# Side-chain swaps in a nanobody against a VapC45 PIN-like domain

The target was a bacterial VapC45 PIN-like domain-containing protein.

Target sequence: MRFYFDENFPPSLPKGLYVFQNGRKSEDIEVFSTVEVFGRGAKDENIIPQIAQQHGTLITQDFNIHRTSKLNSLCQNNKIGIFFFRPPKGNNYQYWDLIRWAINQWKNITDISKNEAKNRPFSYIIKPKSQKPEKL

Starting nanobody, numbered sequentially rather than by an antibody scheme: EVQLVESGGGLVQAGESLRLSCAASGSLSSYALIGWYRQPPGKQREGVAAIFGGGDKNYAESVKGRFAISKANAKNTVYLQMNSLRPEDTAVYYCKVFDGPDSYWGQGTQVTVSS

Computed backbone of the complex, before any changes:
């Protein structure tokens, strides 16, 4: 399974998760950043089909992907999997808050992605105080 | 740490082909990602083609069907075959390897496609 973190996460987060997953190679999980794989110049309309072609899952803080008719249709048509991290309103999480939050949710994210492998597209939202992702 | 040297760039006319090579100073067999990236004039660097550690390949939509990435592990070399070139393919082309925590980049080779 491949997971792609967008640029709104600390770059060290997907790198660290990649290294941690090397200690668990039997899980067959790879973690990338969108910037690392696709470059900073790549647009969402180009990234989403490429992630979908690899049966990958996007992890993002950009909820406009869900709200924007064009981008939402692109996600549905390409049958992508998405997790939306939604920070508290009016307050962005700091570096360590985002890392702690993503790590605490990591098993839920990977378990859901495995269970939803044949139910694409899927979209989940992760709120600051939720115990697990909620299906949208 | 691996060193990467790109070659094969140049000036060509639209519709022509080029083959880029990236010679690595060491083994290519253990990287999570090996890829070609390009920086068009006045734009940010973008992904063109990649090979993942499992051997599967990925292409930008703008180059699908025209470009092909390959590697020769015995030669420590990555290739990008670029067919049906267009003026919008004009860029500096870089090869990269990614080992999980770090990326290693070549110096780049210029490709210029005239109409």
């Amino acid at each position: 399974m491949r997971f792609y973190f967008d640029e709104n996460f600390p770059p060290s987060l997907p790198k660290g998760l990649y290294v941690f997953q090397n200690g668990r190679k039997s899980e067959d999980i790879e973690v990338f950043s969108t910037v690392e794989v696709f470059g900073r110049g790549a647009k969402d309309e180009n990234i989403i089909p490429q992630i979908a072609q690899q049966h990958g899952t996007l992890i993002t803080q950009d909820f406009n992907i869900h709200r924007t008719s064009k981008l939402n249709s692109l996600c549905q048509n390409n049958k992508i999997g998405i997790f939306f991290f939604r920070p508290p309103k009016g307050n962005n999480y700091q570096y360590w808050d985002l890392i702690r939050w993503a790590i605490n949710q990591w098993k839920n994210i990977t378990d859901i992605s495995k269970n939803e492998a044949k139910n694409r597209p899927f979209s989940y939202i992760i709120k600051p105080k939720s115990q697990k992702p909620e299906k949208l | 740490e691996v060193q990467l040297v790109e070659s094969g760039g140049g000036l060509v006319q639209a519709g022509e082909s080029l083959r880029l090579s990236c010679a690595a100073s060491g083994s290519l067999s253990s990287y999570a990602l090996i890829g070609w990236y390009r920086q068009p004039p006045g734009k940010q660097r973008e992904g063109v083609a990649a090979i993942f550690g499992g051997g599967d390949k990925n292409y930008a939509e703008s180059v699908k069907g025209r470009f092909a990435i390959s590697k020769a592990n015995a030669k420590n070399t990555v290739y990008l075959q670029m067919n049906s070139l267009r003026p919008e393919d004009t860029a500096v082309y870089y090869c990269k390897v990614f080992d999980g925590p770090d990326s290693y980049w070549g110096q780049g080779t210029q490709v210029t496609v005239s109409s």

All structures and binding outcomes described here were predicted by computation, not measured.

## N58→A + D99→S

The first mutant, N58→A + D99→S, was predicted to diminish binding relative to the starting design, which remained the parent, the best design so far. In the binder's CDR2 loop, N58 had hydrogen-bonded to target Q50 and rested against Q50 and Q54. Alanine touched Q50 and Q53 but could not form that bond. In CDR3, D99 had only grazed target Y18, and serine made no lasting contact. Hydrogen bonds to target K15, E36 and G41 also disappeared, so the cost may have been spread across the interface.

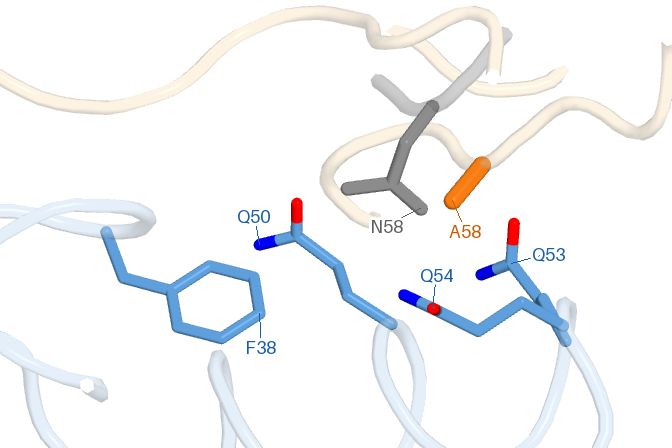
N58→A beside target F38, Q50, Q53 and Q54, with the old side chain gray, the new one orange and target residues blue. Dashes in these pictures mark polar contacts in a single prediction; only those that persist from model to model count as bonds in the text.

## N58→A + Y59→F + F98→R + G100→P

Together, these swaps were predicted to destabilize the complex severely, leaving no reliable binding geometry. In the parent, binder F98 lay against target F32 and E36, while Y59 and G100 hardly reached the target. Trading an aromatic contact for a charged arginine was plausibly costly, though the other swaps could have contributed.

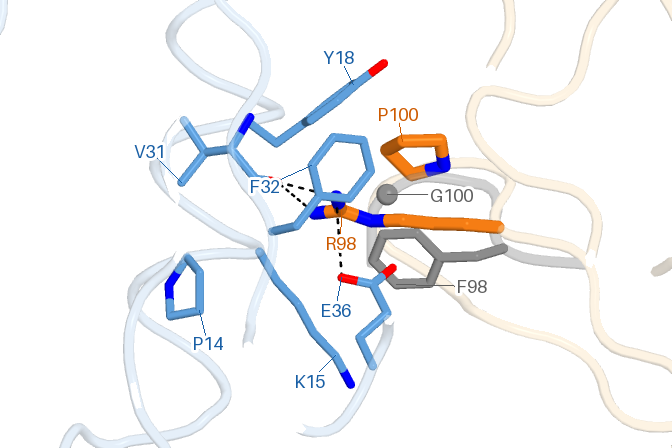
F98→R + G100→P near target K15, Y18, F32 and E36.

## N58→Y + G100→D

Predicted binding diminished sharply with N58→Y + G100→D, and the nanobody could not be placed with confidence. Tyrosine may have been too bulky for the space by target Q50 and Q54. Aspartate added charge near target K15 and Y18 and removed glycine's backbone freedom, which CDR3 may have needed.

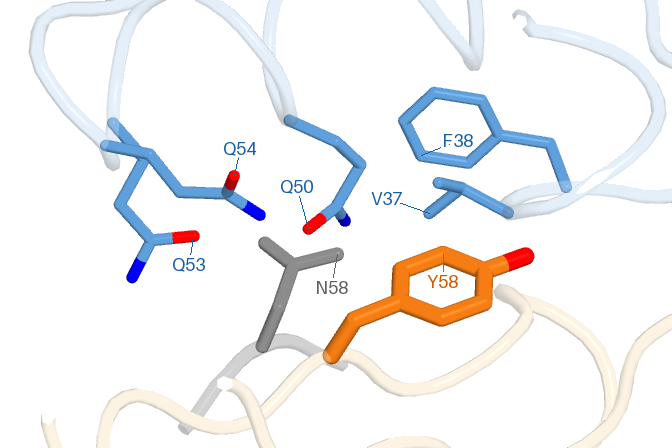
N58→Y among target F38, Q50, Q53 and Q54.

## F52→V + D56→Y + P101→E + S103→T

This mutant was predicted to destabilize the complex greatly. Its structure was too uncertain to read, so only the parent offered clues. There, binder F52 lay against target R2, F32 and Q54, and D56 formed a salt bridge with R2. A smaller valine and an uncharged tyrosine could have undermined that patch. The CDR3 swaps also altered residues that hydrogen-bonded to target K15 and E36.

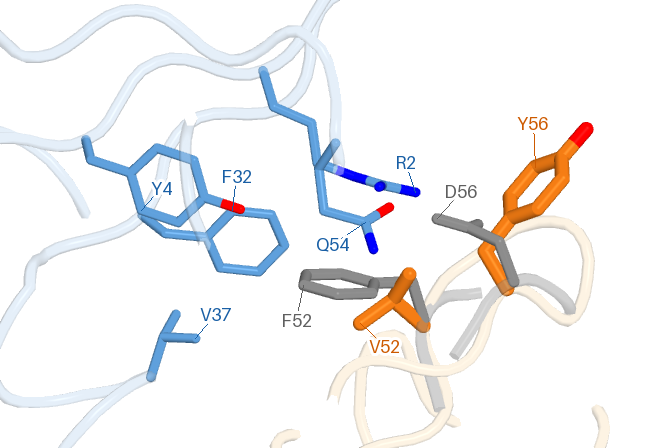
F52→V + D56→Y overlaid on the parent's pose, with target R2, F32 and Q54.

## D56→K + N58→D + S103→Y

These three swaps were predicted to diminish binding steeply, and no dependable arrangement emerged. Lysine reversed the charge facing target R2, probably turning attraction into repulsion. The parent's hydrogen bonds from N58 to target Q50 and from S103 to target E36 were also at risk.

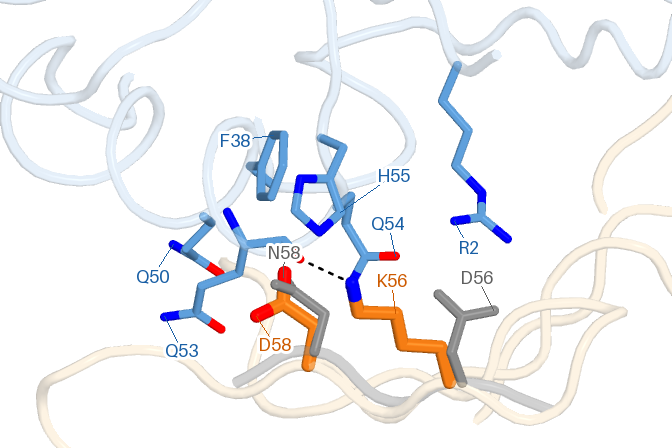
N58→D + D56→K near target R2, Q50 and Q54.

## L33→F + N58→Q

L33→F + N58→Q was predicted to boost binding, and this mutant became the parent. In CDR1, L33 had touched only target V37, whereas phenylalanine reached F32 and E36 as well. Binder Q58 gave up the hydrogen bond to target Q50 and settled against F38 and Q50. Fuller contact with the target's aromatic rings may explain the gain, although neither swap was tested alone. The hydrogen bond at position 58 appeared dispensable.

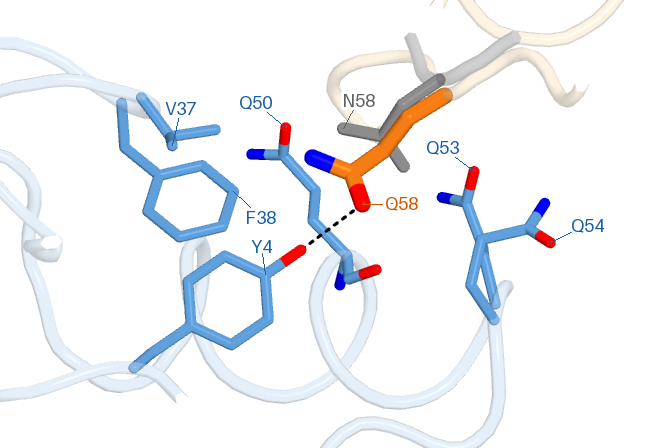
N58→Q beside target F38, Q50 and Q54.

## F33→P + K96→D + G100→S + S103→T

Strong destabilization was predicted for this combination, with no trustworthy placement of the binder. In the parent's CDR3, K96 held target E36 through a salt bridge and a hydrogen bond to its backbone. Aspartate would be expected to repel that glutamate. Proline at position 33 also removed the newly gained ring and may have distorted CDR1.

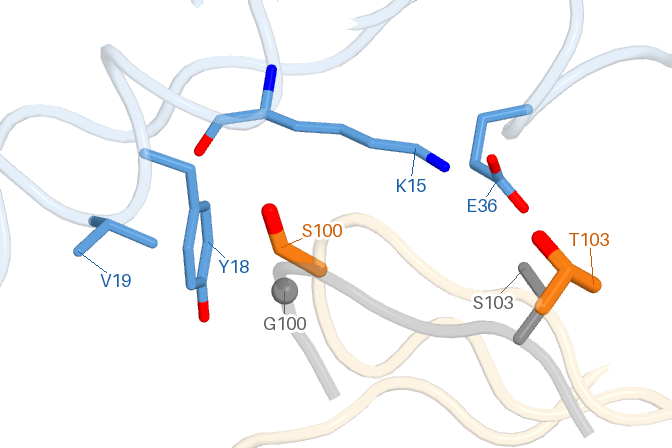
G100→S + S103→T overlaid on the parent's pose, with target K15, Y18 and E36.

## D56→Q + Y59→R + D99→Q

This set was predicted to diminish binding greatly, and its contacts could not be assigned. Glutamine can hydrogen-bond, but it lacks the charge that paired binder D56 with target R2. Binder Y59 had bonded to target Q53 through its backbone and D99 had merely brushed Y18, so the contacts said little about those swaps.

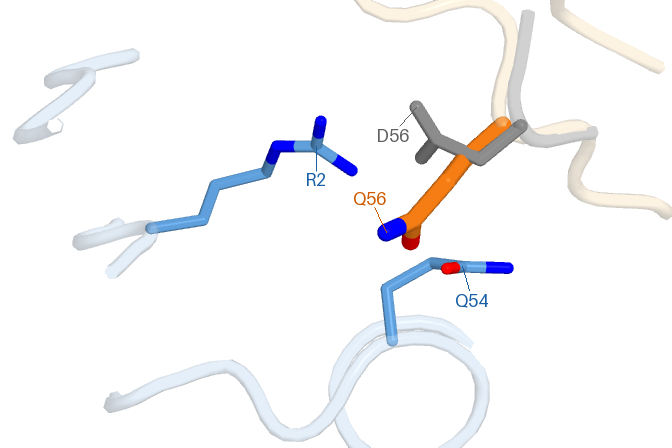
D56→Q overlaid on the parent's pose, with target R2 and Q54.

## Y59→F + D99→G + G100→R + P101→I

The modelled complex was heavily destabilized by these swaps and had no well-defined geometry. Binder residues 99 to 101 had made only light contact, apart from a backbone hydrogen bond from P101 to target K15. Moving a glycine and removing a proline may have changed the shape that CDR3 preferred.

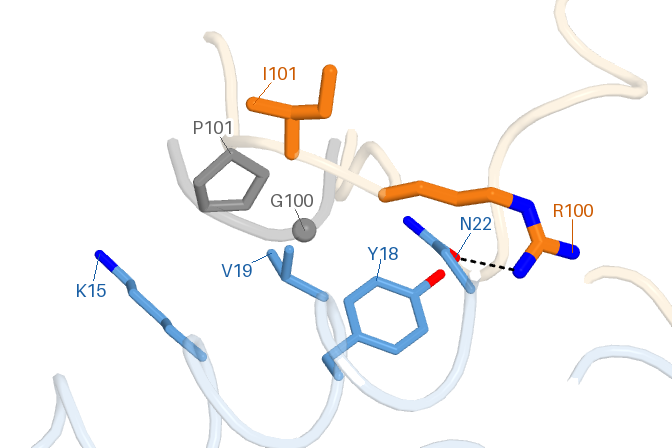
G100→R + P101→I near target K15, Y18, V19 and N22.

## F52→Q + D56→E + Y59→T

These CDR2 swaps were predicted to diminish binding drastically, leaving the binder's position unresolved. Glutamine removed the ring that had lain against target R2 and F32. Glutamate preserved the negative charge at position 56 on a longer side chain, so keeping that charge was not enough in this combination.

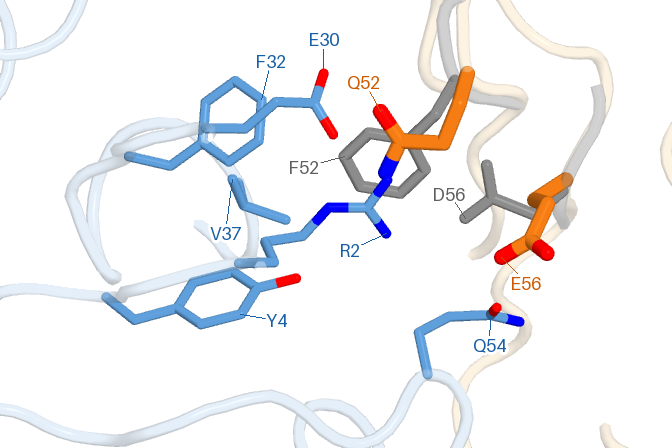
F52→Q + D56→E overlaid on the parent's pose, with target R2, F32 and Q54.

## D56→K + K57→L + Y59→N + S103→K

For this mutant, the prediction was a far less stable complex with no credible pose. Lysine again replaced the acidic partner of target R2. Another lysine at binder position 103 might in principle have paired with target E36, but any such benefit failed to offset the losses.

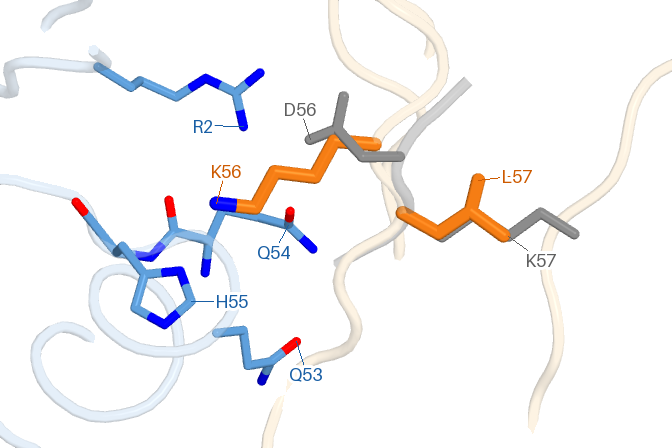
D56→K + K57→L overlaid on the parent's pose, with target R2, Q53 and Q54.

## F52→V + D56→Y + K96→F

F52→V + D56→Y + K96→F was predicted to diminish binding severely. No new contacts could be trusted, but the swaps removed the charges that had paired with target R2 and E36 and shrank the side chain facing F32. Aromatic bulk was probably a poor substitute for complementary charge.

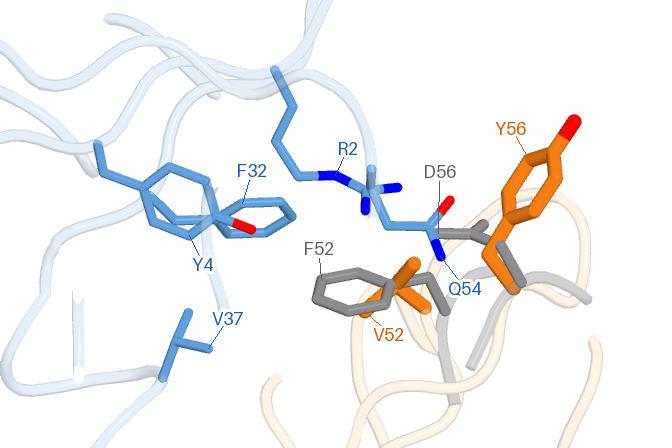
F52→V + D56→Y overlaid on the parent's pose, with target R2, F32 and V37.

## I34→V + Q58→V + D99→S + P101→F

This combination was predicted to stabilize the complex, and all four swaps were carried forward. Binder V58 kept contact with target F38 and Q50 and added Q53 and Q54, suggesting that a compact, branched side chain fitted there. Binder F101 retained the backbone hydrogen bond to target K15 and also leaned against that lysine. Position 34 made no steady contact before or after, and position 99 still only skimmed target Y18, so contacts could not explain any contribution from either.

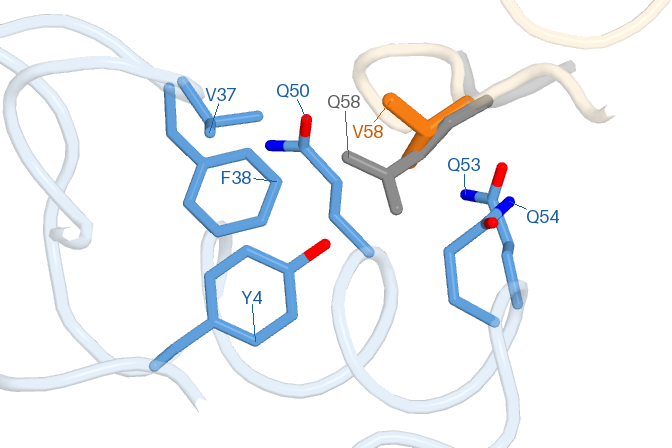
Q58→V among target F38, Q50, Q53 and Q54.

## F33→W + F101→Y

Binding was predicted to diminish sharply with F33→W + F101→Y, and the geometry became uncertain. Both swaps kept an aromatic ring, but binder F33 already sat against target F32, E36 and V37, where the larger tryptophan may not have fitted. An effect of the added hydroxyl near target K15 could not be excluded.

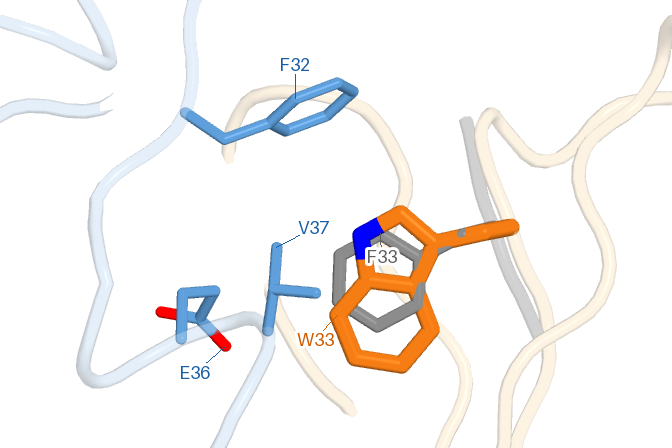
F33→W overlaid on the parent's pose, with target F32, E36 and V37.

## F52→Y + K96→Y + G100→P + F101→I

These swaps were predicted to destabilize the complex, so the parent was kept. Binder Y52 preserved the ring contacts and added hydrogen bonds to target Y4 and Q54, while P100 pressed against K15, Y18 and F32. However, binder Y96 lost lysine's hold on target E36, I101 exchanged K15 for Y18, and F33 slipped away from F32 and E36. The losses, especially around E36, probably outweighed the attractive new contacts.

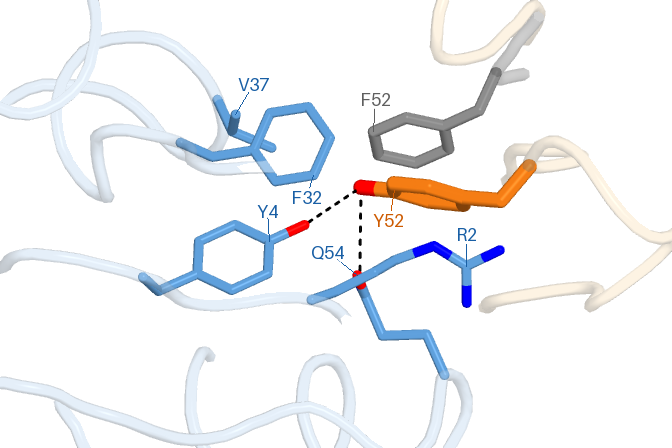
F52→Y beside target R2, Y4, F32 and Q54.

## Y59→L + G100→R

Y59→L + G100→R was predicted to diminish binding greatly. Arginine lay against target Y18, which glycine had scarcely reached, but neighboring binder F101 shifted its packing from target K15 to V19. In CDR2, L59 lost the backbone hydrogen bond to target Q53, and V58 also lost touch with Q53. Both loops may have been displaced, though these modest changes did not fully explain so large a drop.

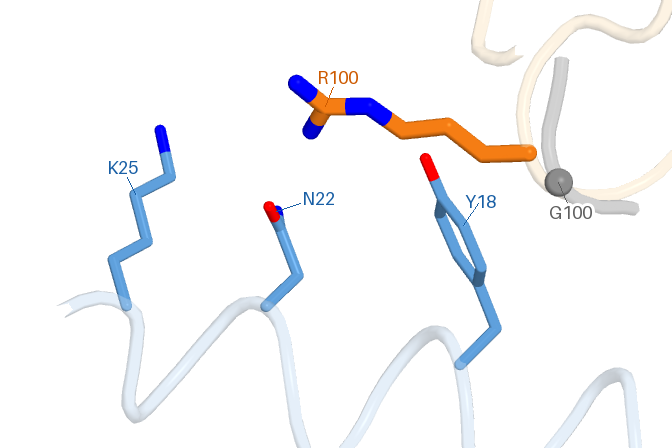
G100→R near target Y18, N22 and K25.

## G53→R + G54→S + F101→P

A boost in binding was predicted for G53→R + G54→S + F101→P, which became the parent. Neither CDR2 glycine had made steady contact. Now binder R53 formed a salt bridge with target E30, and S54 hydrogen-bonded to target R2. The restored P101 rested against target K15 and V19.

Elsewhere, the backbone of binder Y59 gained hydrogen bonds to target N46 and Q50, while binder G47 lost its backbone bond to F38 and V58 released Q53 and Q54. The new polar pairings with the target's strands plausibly outweighed those losses, but no swap was tested separately.

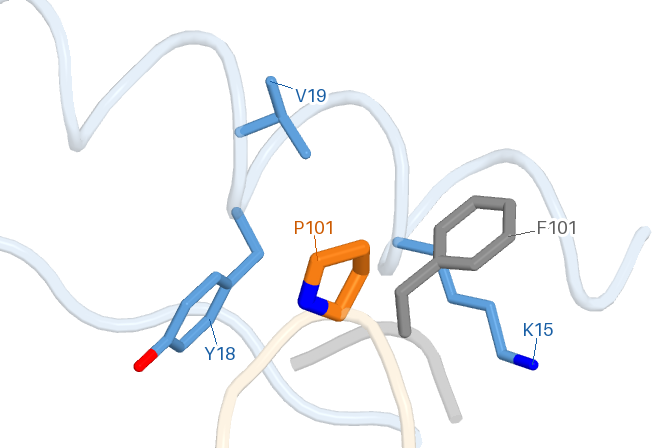
F101→P beside target K15, Y18 and V19.

## S54→T + K96→Y + G100→L

This mutant was predicted to destabilize the complex substantially. Binder T54 kept the hydrogen bond to target R2, and L100 gained packing against Y18 and N22. Tyrosine at position 96, however, only grazed target E36, losing the salt bridge and hydrogen bond. Framework Y37 also traded its hold on target V37 for a bond to the V35 backbone. As in the earlier K96→Y mutant, extra packing seemed unable to compensate for releasing E36.

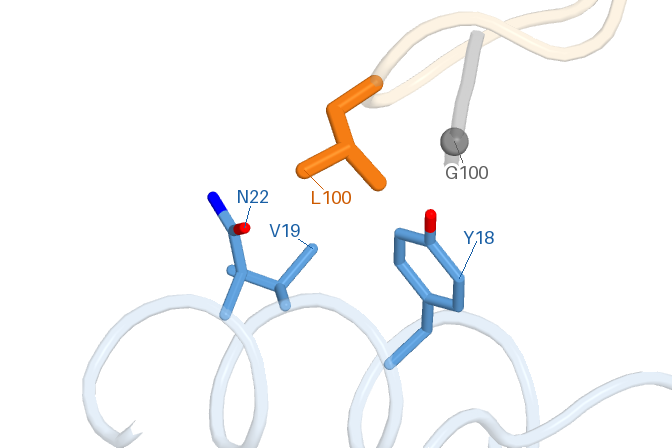
G100→L near target Y18, V19 and N22.

## The resulting design

The best design overall came from the G53→R + G54→S + F101→P mutant and was predicted to bind far better than the start. It carried L33→F + I34→V + G53→R + G54→S + N58→V + D99→S, with position 101 back at its original proline.

Final nanobody: EVQLVESGGGLVQAGESLRLSCAASGSLSSYAFVGWYRQPPGKQREGVAAIFRSGDKVYAESVKGRFAISKANAKNTVYLQMNSLRPEDTAVYYCKVFSGPDSYWGQGTQVTVSS

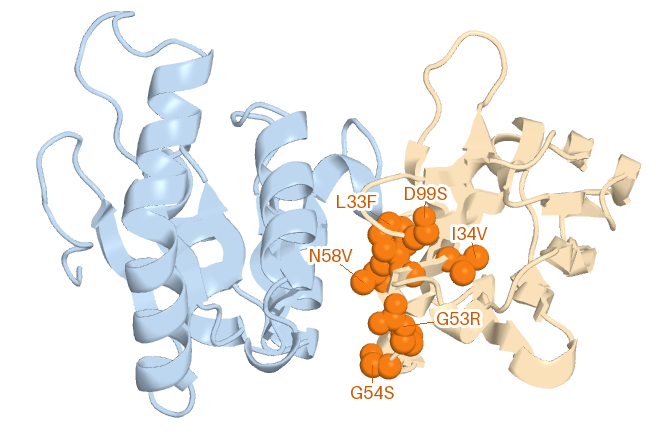
The whole final complex, with the target pale blue, the binder pale orange and side chains that differ from the start as orange spheres.

## What this target wants from a binder

The predictions favored aromatic packing around target F32, supplied by binder F33, F52 and F98 and extending to target Y18 and V37. Framework Y37 supported this patch by hydrogen-bonding to the target backbone. At binder position 58, valine against target F38 and Q50 served well without a hydrogen bond.

They also favored matched polar partners: binder K96 and S103 for target E36, binder D56 and S54 for target R2, and binder R53 for target E30. At binder position 101, near target K15, both proline and phenylalanine appeared in improved designs.

Every mutant that replaced binder F52, D56, Y59, K96, G100 or S103 was predicted to diminish binding, as were those with proline or tryptophan at 33, arginine at 98, or alanine, aspartate or tyrosine at 58. Because swaps always came in groups, these patterns do not establish individual effects. Overall, the predictions favored adding contacts from unused positions and avoiding any trade of a salt bridge for bulk.